A loop that mixes greasy and charged side chains poses an awkward problem: a binder must cover the nonpolar surface without stranding the neighbouring charges away from water. Such a loop formed much of the site on this target, an AbiEi antitoxin C-terminal domain-containing protein from Gammaproteobacteria. All structures and binding effects here were computed, not measured, and may be mistaken.

Target: MNTLNRDNLYSHMKAGSVYRREDLLSFSSNLDRDLNTLVEANKLKKPATGLYYKPKKSRFGLLPPTDEALVKGFLHKPFLMYSWNDYNKLGLGLTQLYNKVVVYNSERHEDKKLGNRVFSFKRPNNGFPIKLTKEFLLVDLLNNAKYLTEDVSQLQLKVEKNLSQFDKDLLVKLSAKYGKVATRKYLHAFLGD

Starting 63-residue minibinder: QQKKYTEEELKEGLGEWYQEEVAELYQEMKSSGEPFDEEEFLEEKERLAKSYQQYYQYFVENQ

Modelled complex:
Amino acid sequence: MNTLNRDNLYSHMKAGSVYRREDLLSFSSNLDRDLNTLVEANKLKKPATGLYYKPKKSRFGLLPPTDEALVKGFLHKPFLMYSWNDYNKLGLGLTQLYNKVVVYNSERHEDKKLGNRVFSFKRPNNGFPIKLTKEFLLVDLLNNAKYLTEDVSQLQLKVEKNLSQFDKDLLVKLSAKYGKVATRKYLHAFLGD
Amino acid sequence: QQKKYTEEELKEGLGEWYQEEVAELYQEMKSSGEPFDEEEFLEEKERLAKSYQQYYQYFVENQ
């Protein structure tokens, strides 16, 4: 019985973190057996194939992994994550609710279930910004306008009515870099110069 | 038949969790040997606040 390897593996894992199987190889000579034993003992959870989560405790019981922990553990690369419900924070009067969490990244372009949530991983050819800004969200909203339940012309009227809240120079820059053809044409025509 | 925790109990307990995580984050960054990066701290603190909201919703929906 190789309990020392299993104890070393478990003690190396940080509570609240999600790990890929391949990133744990150096901590056990029989990794799959040790991981399976820890899952059976409820010391680890398995939110997806090849992913293992060491639960953090609370006075309400074990905490599930956060979306951030799941995506960070799954990718191990930079990403930009947001919900389409974040469009409602743009000050445009939008109130639609969506079940869509987008993860811009350099590795994957797929829908993937991690834990109890499906993430929409997108690998854009032109990359993605380091930080989520309202100007980027506006460009992204316009890029995705045809997938929203609101009429596009009504959405555009709301954007035009509230454009003064946005940094015009930043919008032009982000539209040029991240805007789809229709978005770039729309913002160029409306912002002028 | 009866919920385990009230919304007030969840807010209090998850609020305590949040404060503990913020304190731990601060100590990790302060003891890192690098100059304290306030912008990075605030960004990580915002991620913790999103986690708080996510946990609150999880427990409200699953009890």

The starting binder laid two helices against the target's Phe60, Leu63, Pro64 and Thr66, with polar contacts to the target's Lys56, Asp67, Glu68 and Lys131. It served as the first running best.

## Variant 1: positions 5 and 10

Carrying Tyr5→Trp and Leu10→Ile, the binder was predicted to attach about as firmly as before. Position 5, in the opening loop, and position 10, in helix 1, lay against the target's Phe60 with either pair of side chains. Keeping an aromatic ring and an aliphatic group apparently preserved that cover. Neither substitution was retained.

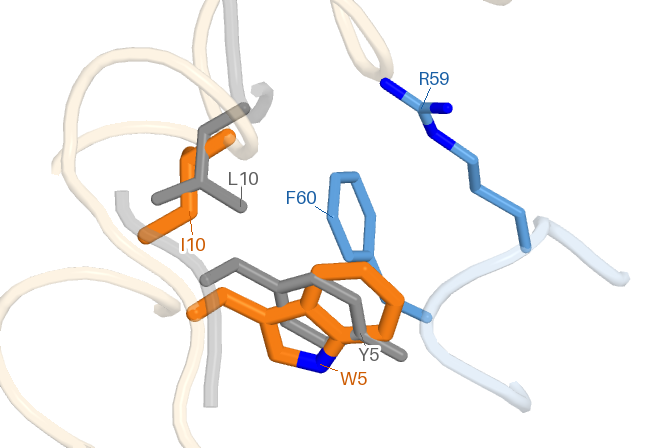
Tyr5→Trp and Leu10→Ile near the target's Arg59 and Phe60, with old side chains gray, new ones orange and target residues blue. Dashes in these pictures mark polar contacts in a single prediction; the text goes by what most predictions agree on, which may be fewer bonds.

## Variant 2: position 14

Leu14→Val was annotated as strongly enhancing the predicted affinity. In helix 1, leucine had rested against the target's Phe60, whereas the shorter valine only grazed it. A diminished contact did not explain the gain. This variant became the running best.

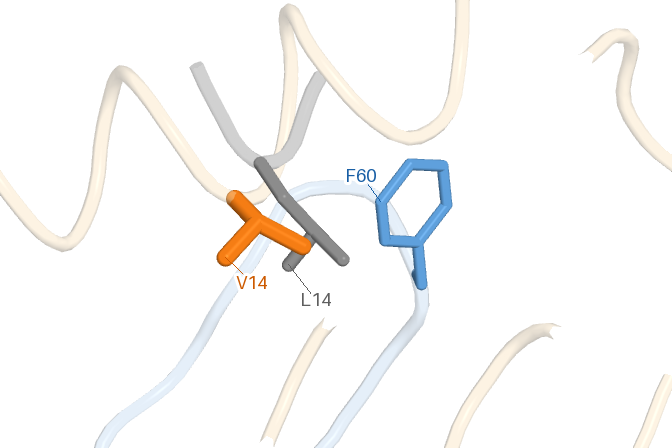
Leu14→Val beside the target's Phe60.

## Variant 3: positions 46, 55 and 59

According to the prediction, the variant with Glu46→Gln, Tyr55→Leu and Phe59→Val, all in helix 2, bound better than the running best. Position 46 had no lasting target contact either way. Leu55 still covered the target's Leu63, Pro64 and Thr66, although tyrosine's hydrogen bond to the Pro64 backbone was gone. Val59 kept the target's Phe60 but no longer reached Leu63, and the binder's Glu20 gained a salt bridge to the target's Lys56.

Smaller aliphatic groups may have seated the helix more comfortably, but no single substitution could be credited. All three were carried forward.

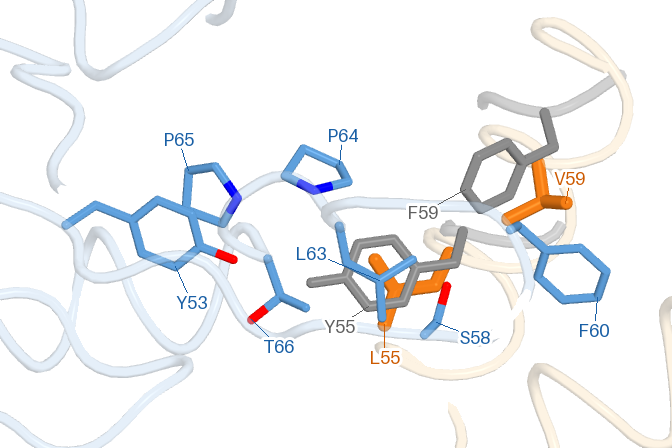
Tyr55→Leu and Phe59→Val near the target's Phe60, Leu63, Pro64 and Thr66.

## Variant 4: position 5

With Tyr5→Gln, the binder was expected to hold the target far less firmly. The loop glutamine still touched the target's Phe60 and added a hydrogen bond to its Leu62 backbone, but the binder adopted a different pose. Given the earlier tolerance of tryptophan, a broad aromatic face here probably helped to fix the orientation. Tyr5 stayed.

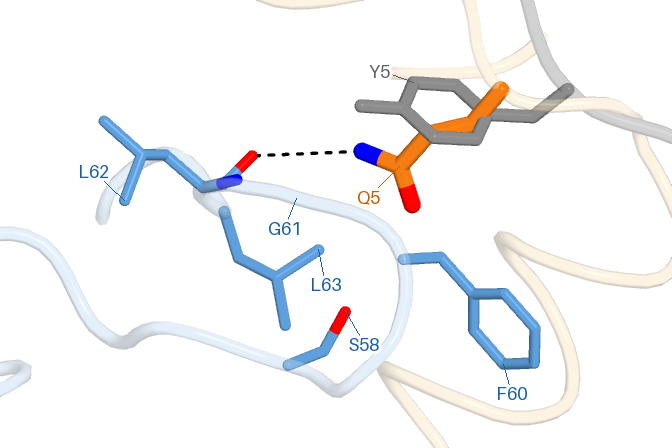
Tyr5→Gln near the target's Phe60 and Leu62, with the old binder laid onto the new pose.

## Variant 5: positions 12, 28 and 47

The combination of Glu12→Ser, Glu28→Asp and Arg47→Asn was classed as affinity-reducing in the model. In helix 1, Ser12 offered the target's Arg59 a hydrogen bond in place of packing and a salt bridge, while the shorter Asp28 lost the bridge to the target's Lys14. In helix 2, Asn47 merely brushed the target's Glu68, which arginine had lain against and paired with. Loss of charge pairing was a plausible cause, though the individual costs were unresolved. The set was dropped.

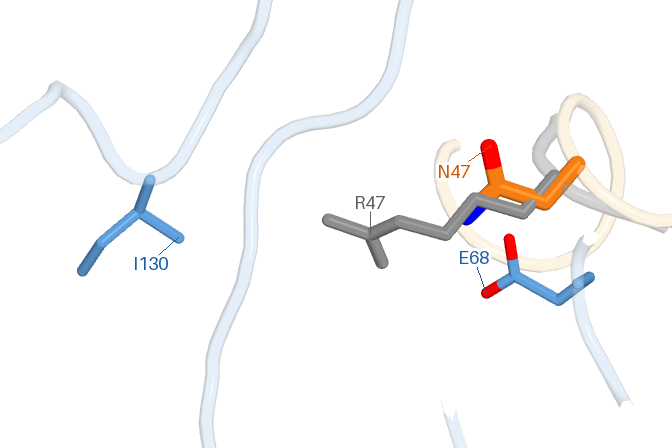
Arg47→Asn near the target's Glu68 and Ile130.

## Variant 6: positions 17 and 55

The Trp17→Met, Leu55→Tyr variant was computed to bind much like the running best. In helix 1, Met17 kept the target's Lys56 and traded Leu63 for Ser58. In helix 2, Tyr55 kept the target's Leu63 and Thr66 and traded Pro64 for Lys56. The binder's Val14 closed onto the target's Phe60, while its Glu12 and Glu16 lost their bridges to the target's Arg59. Gains and losses may have cancelled, and the running best stood.

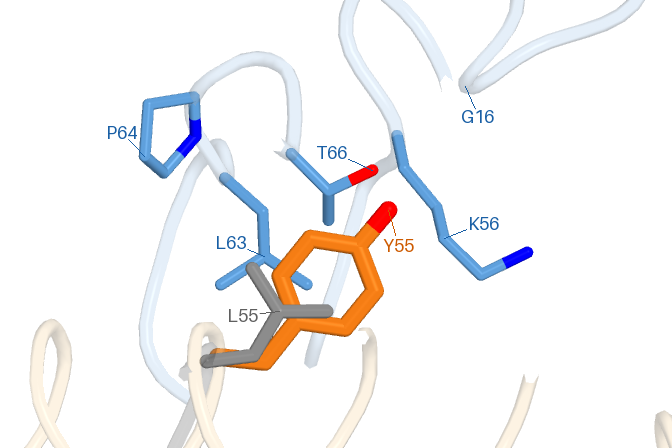
Leu55→Tyr among the target's Lys56, Leu63, Pro64 and Thr66.

## Variant 7: positions 10 and 14

Carrying Leu10→Ile and Val14→Leu in helix 1, the binder was predicted to attach more firmly. Isoleucine maintained contact with the target's Phe60, and leucine turned valine's glancing touch into proper packing. Fuller burial of the ring could have helped, yet removing this same leucine had been strongly favored in variant 2. Its value therefore seemed to depend on the surroundings, which now included Ile10, Leu55 and Val59. Both substitutions entered the running best.

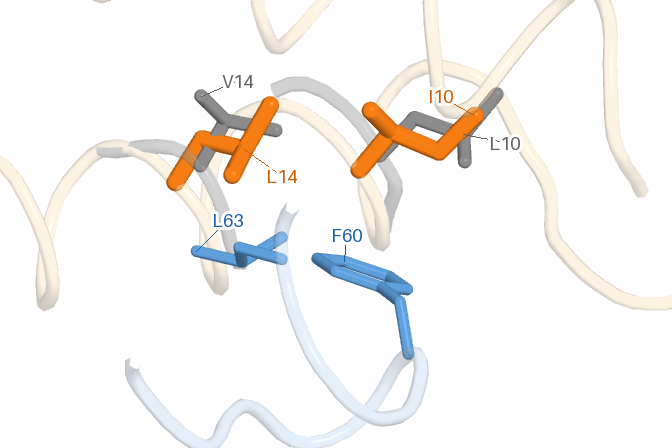
Leu10→Ile and Val14→Leu near the target's Phe60 and Leu63.

## Variant 8: positions 10, 13 and 54

Ile10→Val, Gly13→Ile and Gln54→Arg together lowered the predicted affinity sharply. In helix 1, Val10 fell away from the target's Phe60, while Ile13 met the ring that glycine had only skirted. In helix 2, Arg54 formed a salt bridge with the target's Asp67, giving up glutamine's hydrogen bonds to that residue and its contact with Thr66.

The pose shifted. The binder's Ser51, Tyr52 and Tyr58 found new contacts, but its Glu12, Leu14 and Arg47 lost packing. Added bulk may have displaced the helices, though the blame could not be apportioned. Nothing was kept.

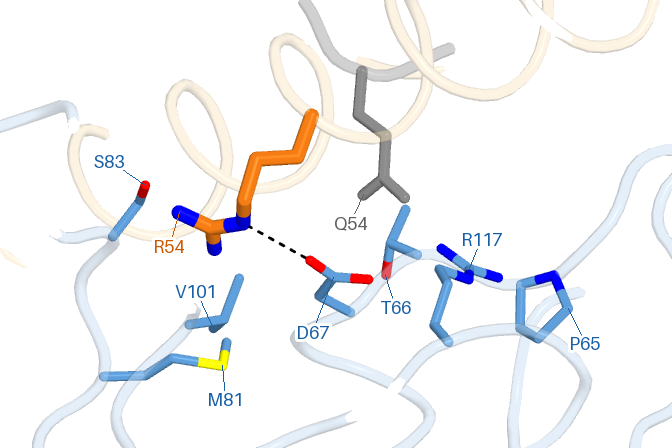
Gln54→Arg near the target's Thr66, Asp67 and Arg117.

## Variant 9: position 20

According to the prediction, the Glu20→Gln variant bound about as well as the running best. The neutral amide in helix 1 lost the salt bridge to the target's Lys56 and scarcely reached it. Elsewhere, the binder's Glu44 approached the target's like-charged Glu68. The lost bridge seemed dispensable, perhaps because the binder's Glu21 could also serve that lysine. Glu20 remained.

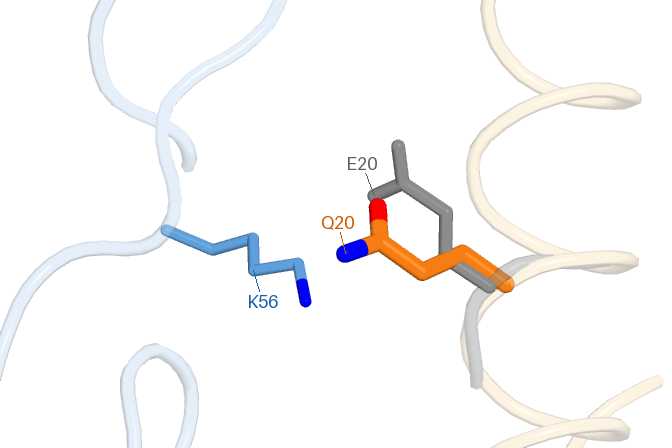
Glu20→Gln beside the target's Lys56.

## Variant 10: position 55

With Leu55→Arg in helix 2, the modelled attachment was far weaker. Arginine still touched the target's Leu63 and Thr66, but exchanged packing against Pro64 for a backbone hydrogen bond and came up against the target's Lys56. The binder's Glu21 gained a bridge to the target's Lys14, while its Trp17 and Glu12 lost the target's Leu63 and Arg59, respectively. A positive charge probably suited neither the nonpolar patch nor the adjacent lysine. Leu55 was retained.

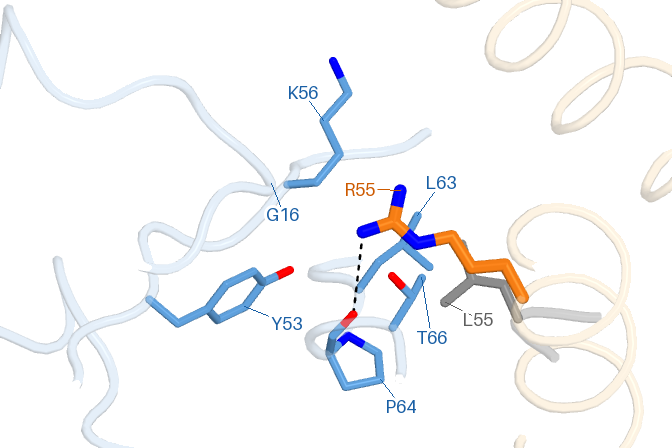
Leu55→Arg among the target's Lys56, Leu63, Pro64 and Thr66.

## Variant 11: positions 1, 20 and 53

Gln1→Ser, Glu20→Gln and Gln53→Leu were jointly annotated as roughly neutral for computed affinity. Position 1, at the chain's start, and position 53, in helix 2, made no sustained target contact before or after. Gln20 again surrendered the bridge to the target's Lys56 at no evident cost, consistent with variant 9. The running best was unchanged.

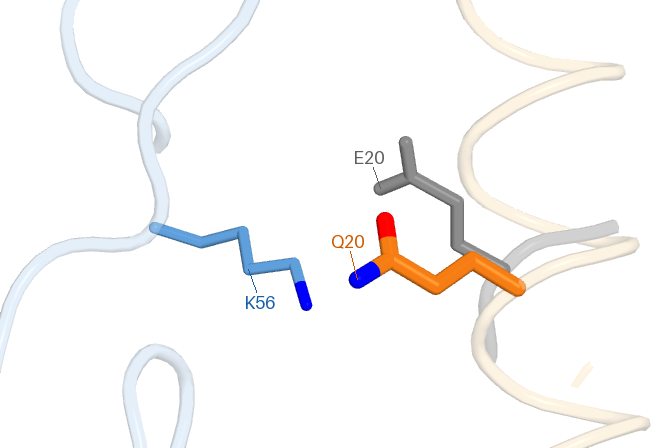
Glu20→Gln next to the target's Lys56.

## Variant 12: positions 12 and 55

The Glu12→Leu, Leu55→Met variant was predicted to bind far worse than the running best. Leu12, in helix 1, could not pair with the target's Arg59 and hardly touched it. Met55, in helix 2, held the target's Leu63 and Pro64 but let go of Thr66, which the binder's Trp17 now contacted. Either the unpartnered arginine or methionine's different shape could have been responsible. Both substitutions were discarded.

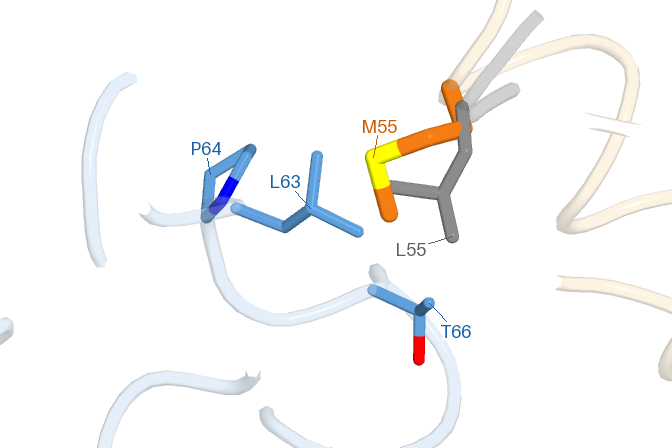
Leu55→Met near the target's Leu63, Pro64 and Thr66.

## Variant 13: position 58

Carrying Tyr58→Glu, late in helix 2, the binder was expected to attach much less firmly. Glutamate still met the target's Pro64, but lacked the flat aromatic face that typically stacks well on proline. The binder's Gln54 lost a hydrogen bond to the target's Asp67 and gained one to the Pro65 backbone, and its Leu55 slipped off the target's Leu63. The ring may thus have steadied neighbouring contacts. Tyr58 stayed.

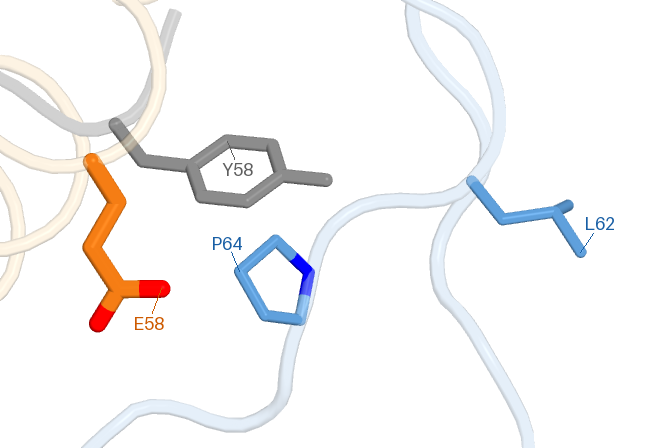
Tyr58→Glu near the target's Leu62 and Pro64.

## Variant 14: position 58

Tyr58→Lys was classed as strongly affinity-reducing in the prediction. Lysine also reached the target's Pro64, but the binder's Glu12 and Gln54 lost packing against the target's Arg59 and Thr66, respectively, and its Glu44 neared the target's Glu68. Since both charges fared badly, the likelier cause was replacing a ring with a flexible, charged chain of either sign. The substitution was not adopted.

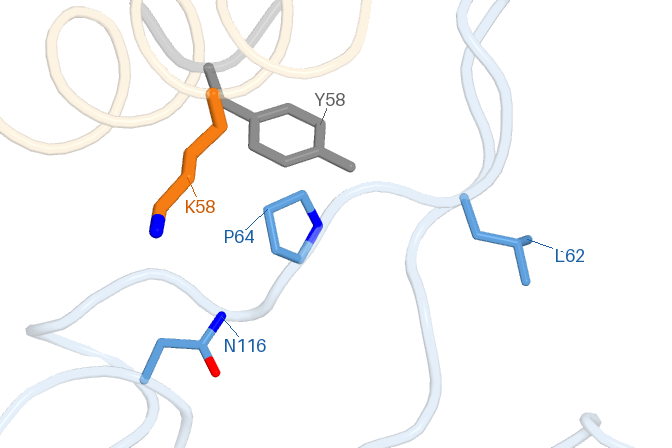
Tyr58→Lys near the target's Leu62, Pro64 and Asn116.

## Variant 15: position 54

According to the model, the Gln54→Asn variant bound far worse than the running best. From helix 2, glutamine had lain along the target's Thr66 and Asp67, hydrogen-bonding to the aspartate's side chain and backbone. Asparagine, one methylene shorter, only skimmed Asp67. The binder's Arg47 and Leu55 lost packing against the target's Glu68 and Thr66, respectively, and its Glu44 again approached Glu68. The amide apparently needed glutamine's reach, and Gln54 was kept.

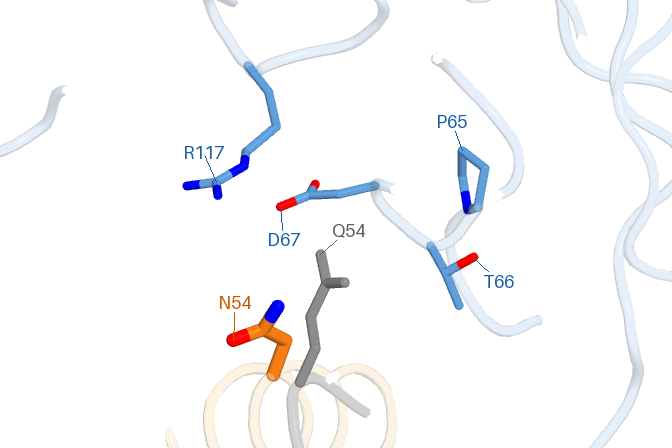
Gln54→Asn near the target's Thr66 and Asp67.

## What the predictions favored

The best design overall was variant 7, which differed from the start by Leu10→Ile, Glu46→Gln, Tyr55→Leu and Phe59→Val. It was predicted to bind far better than the start, through a confidently modelled interface.

Final binder: QQKKYTEEEIKEGLGEWYQEEVAELYQEMKSSGEPFDEEEFLEEKQRLAKSYQQLYQYVVENQ

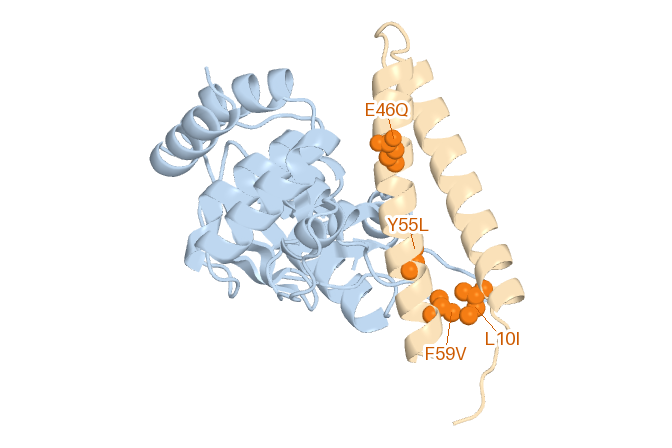
The whole final complex, with the target pale blue, the binder pale orange and side chains that differ from the start as orange spheres.

The predictions favored surrounding the target's Phe60 with an aromatic residue at binder position 5 and aliphatic ones at 10, 14 and 59, with the best size at 14 depending on context. Along the target's Leu63, Pro64 and Thr66, they favored an uncharged, space-filling residue at 55, leucine in the best design, and a ring at 58 against the proline. At the target's Asp67, they favored the full-length amide of Gln54.

Around the rim, the binder's Glu12, Glu28 and Arg47 faced opposite charges and seemed worth keeping, although they were only changed in combination, whereas Glu20 could lose its charge. The changes to avoid, by these predictions, were glutamine at 5, a shorter amide at 54, arginine at 55 and either charge at 58.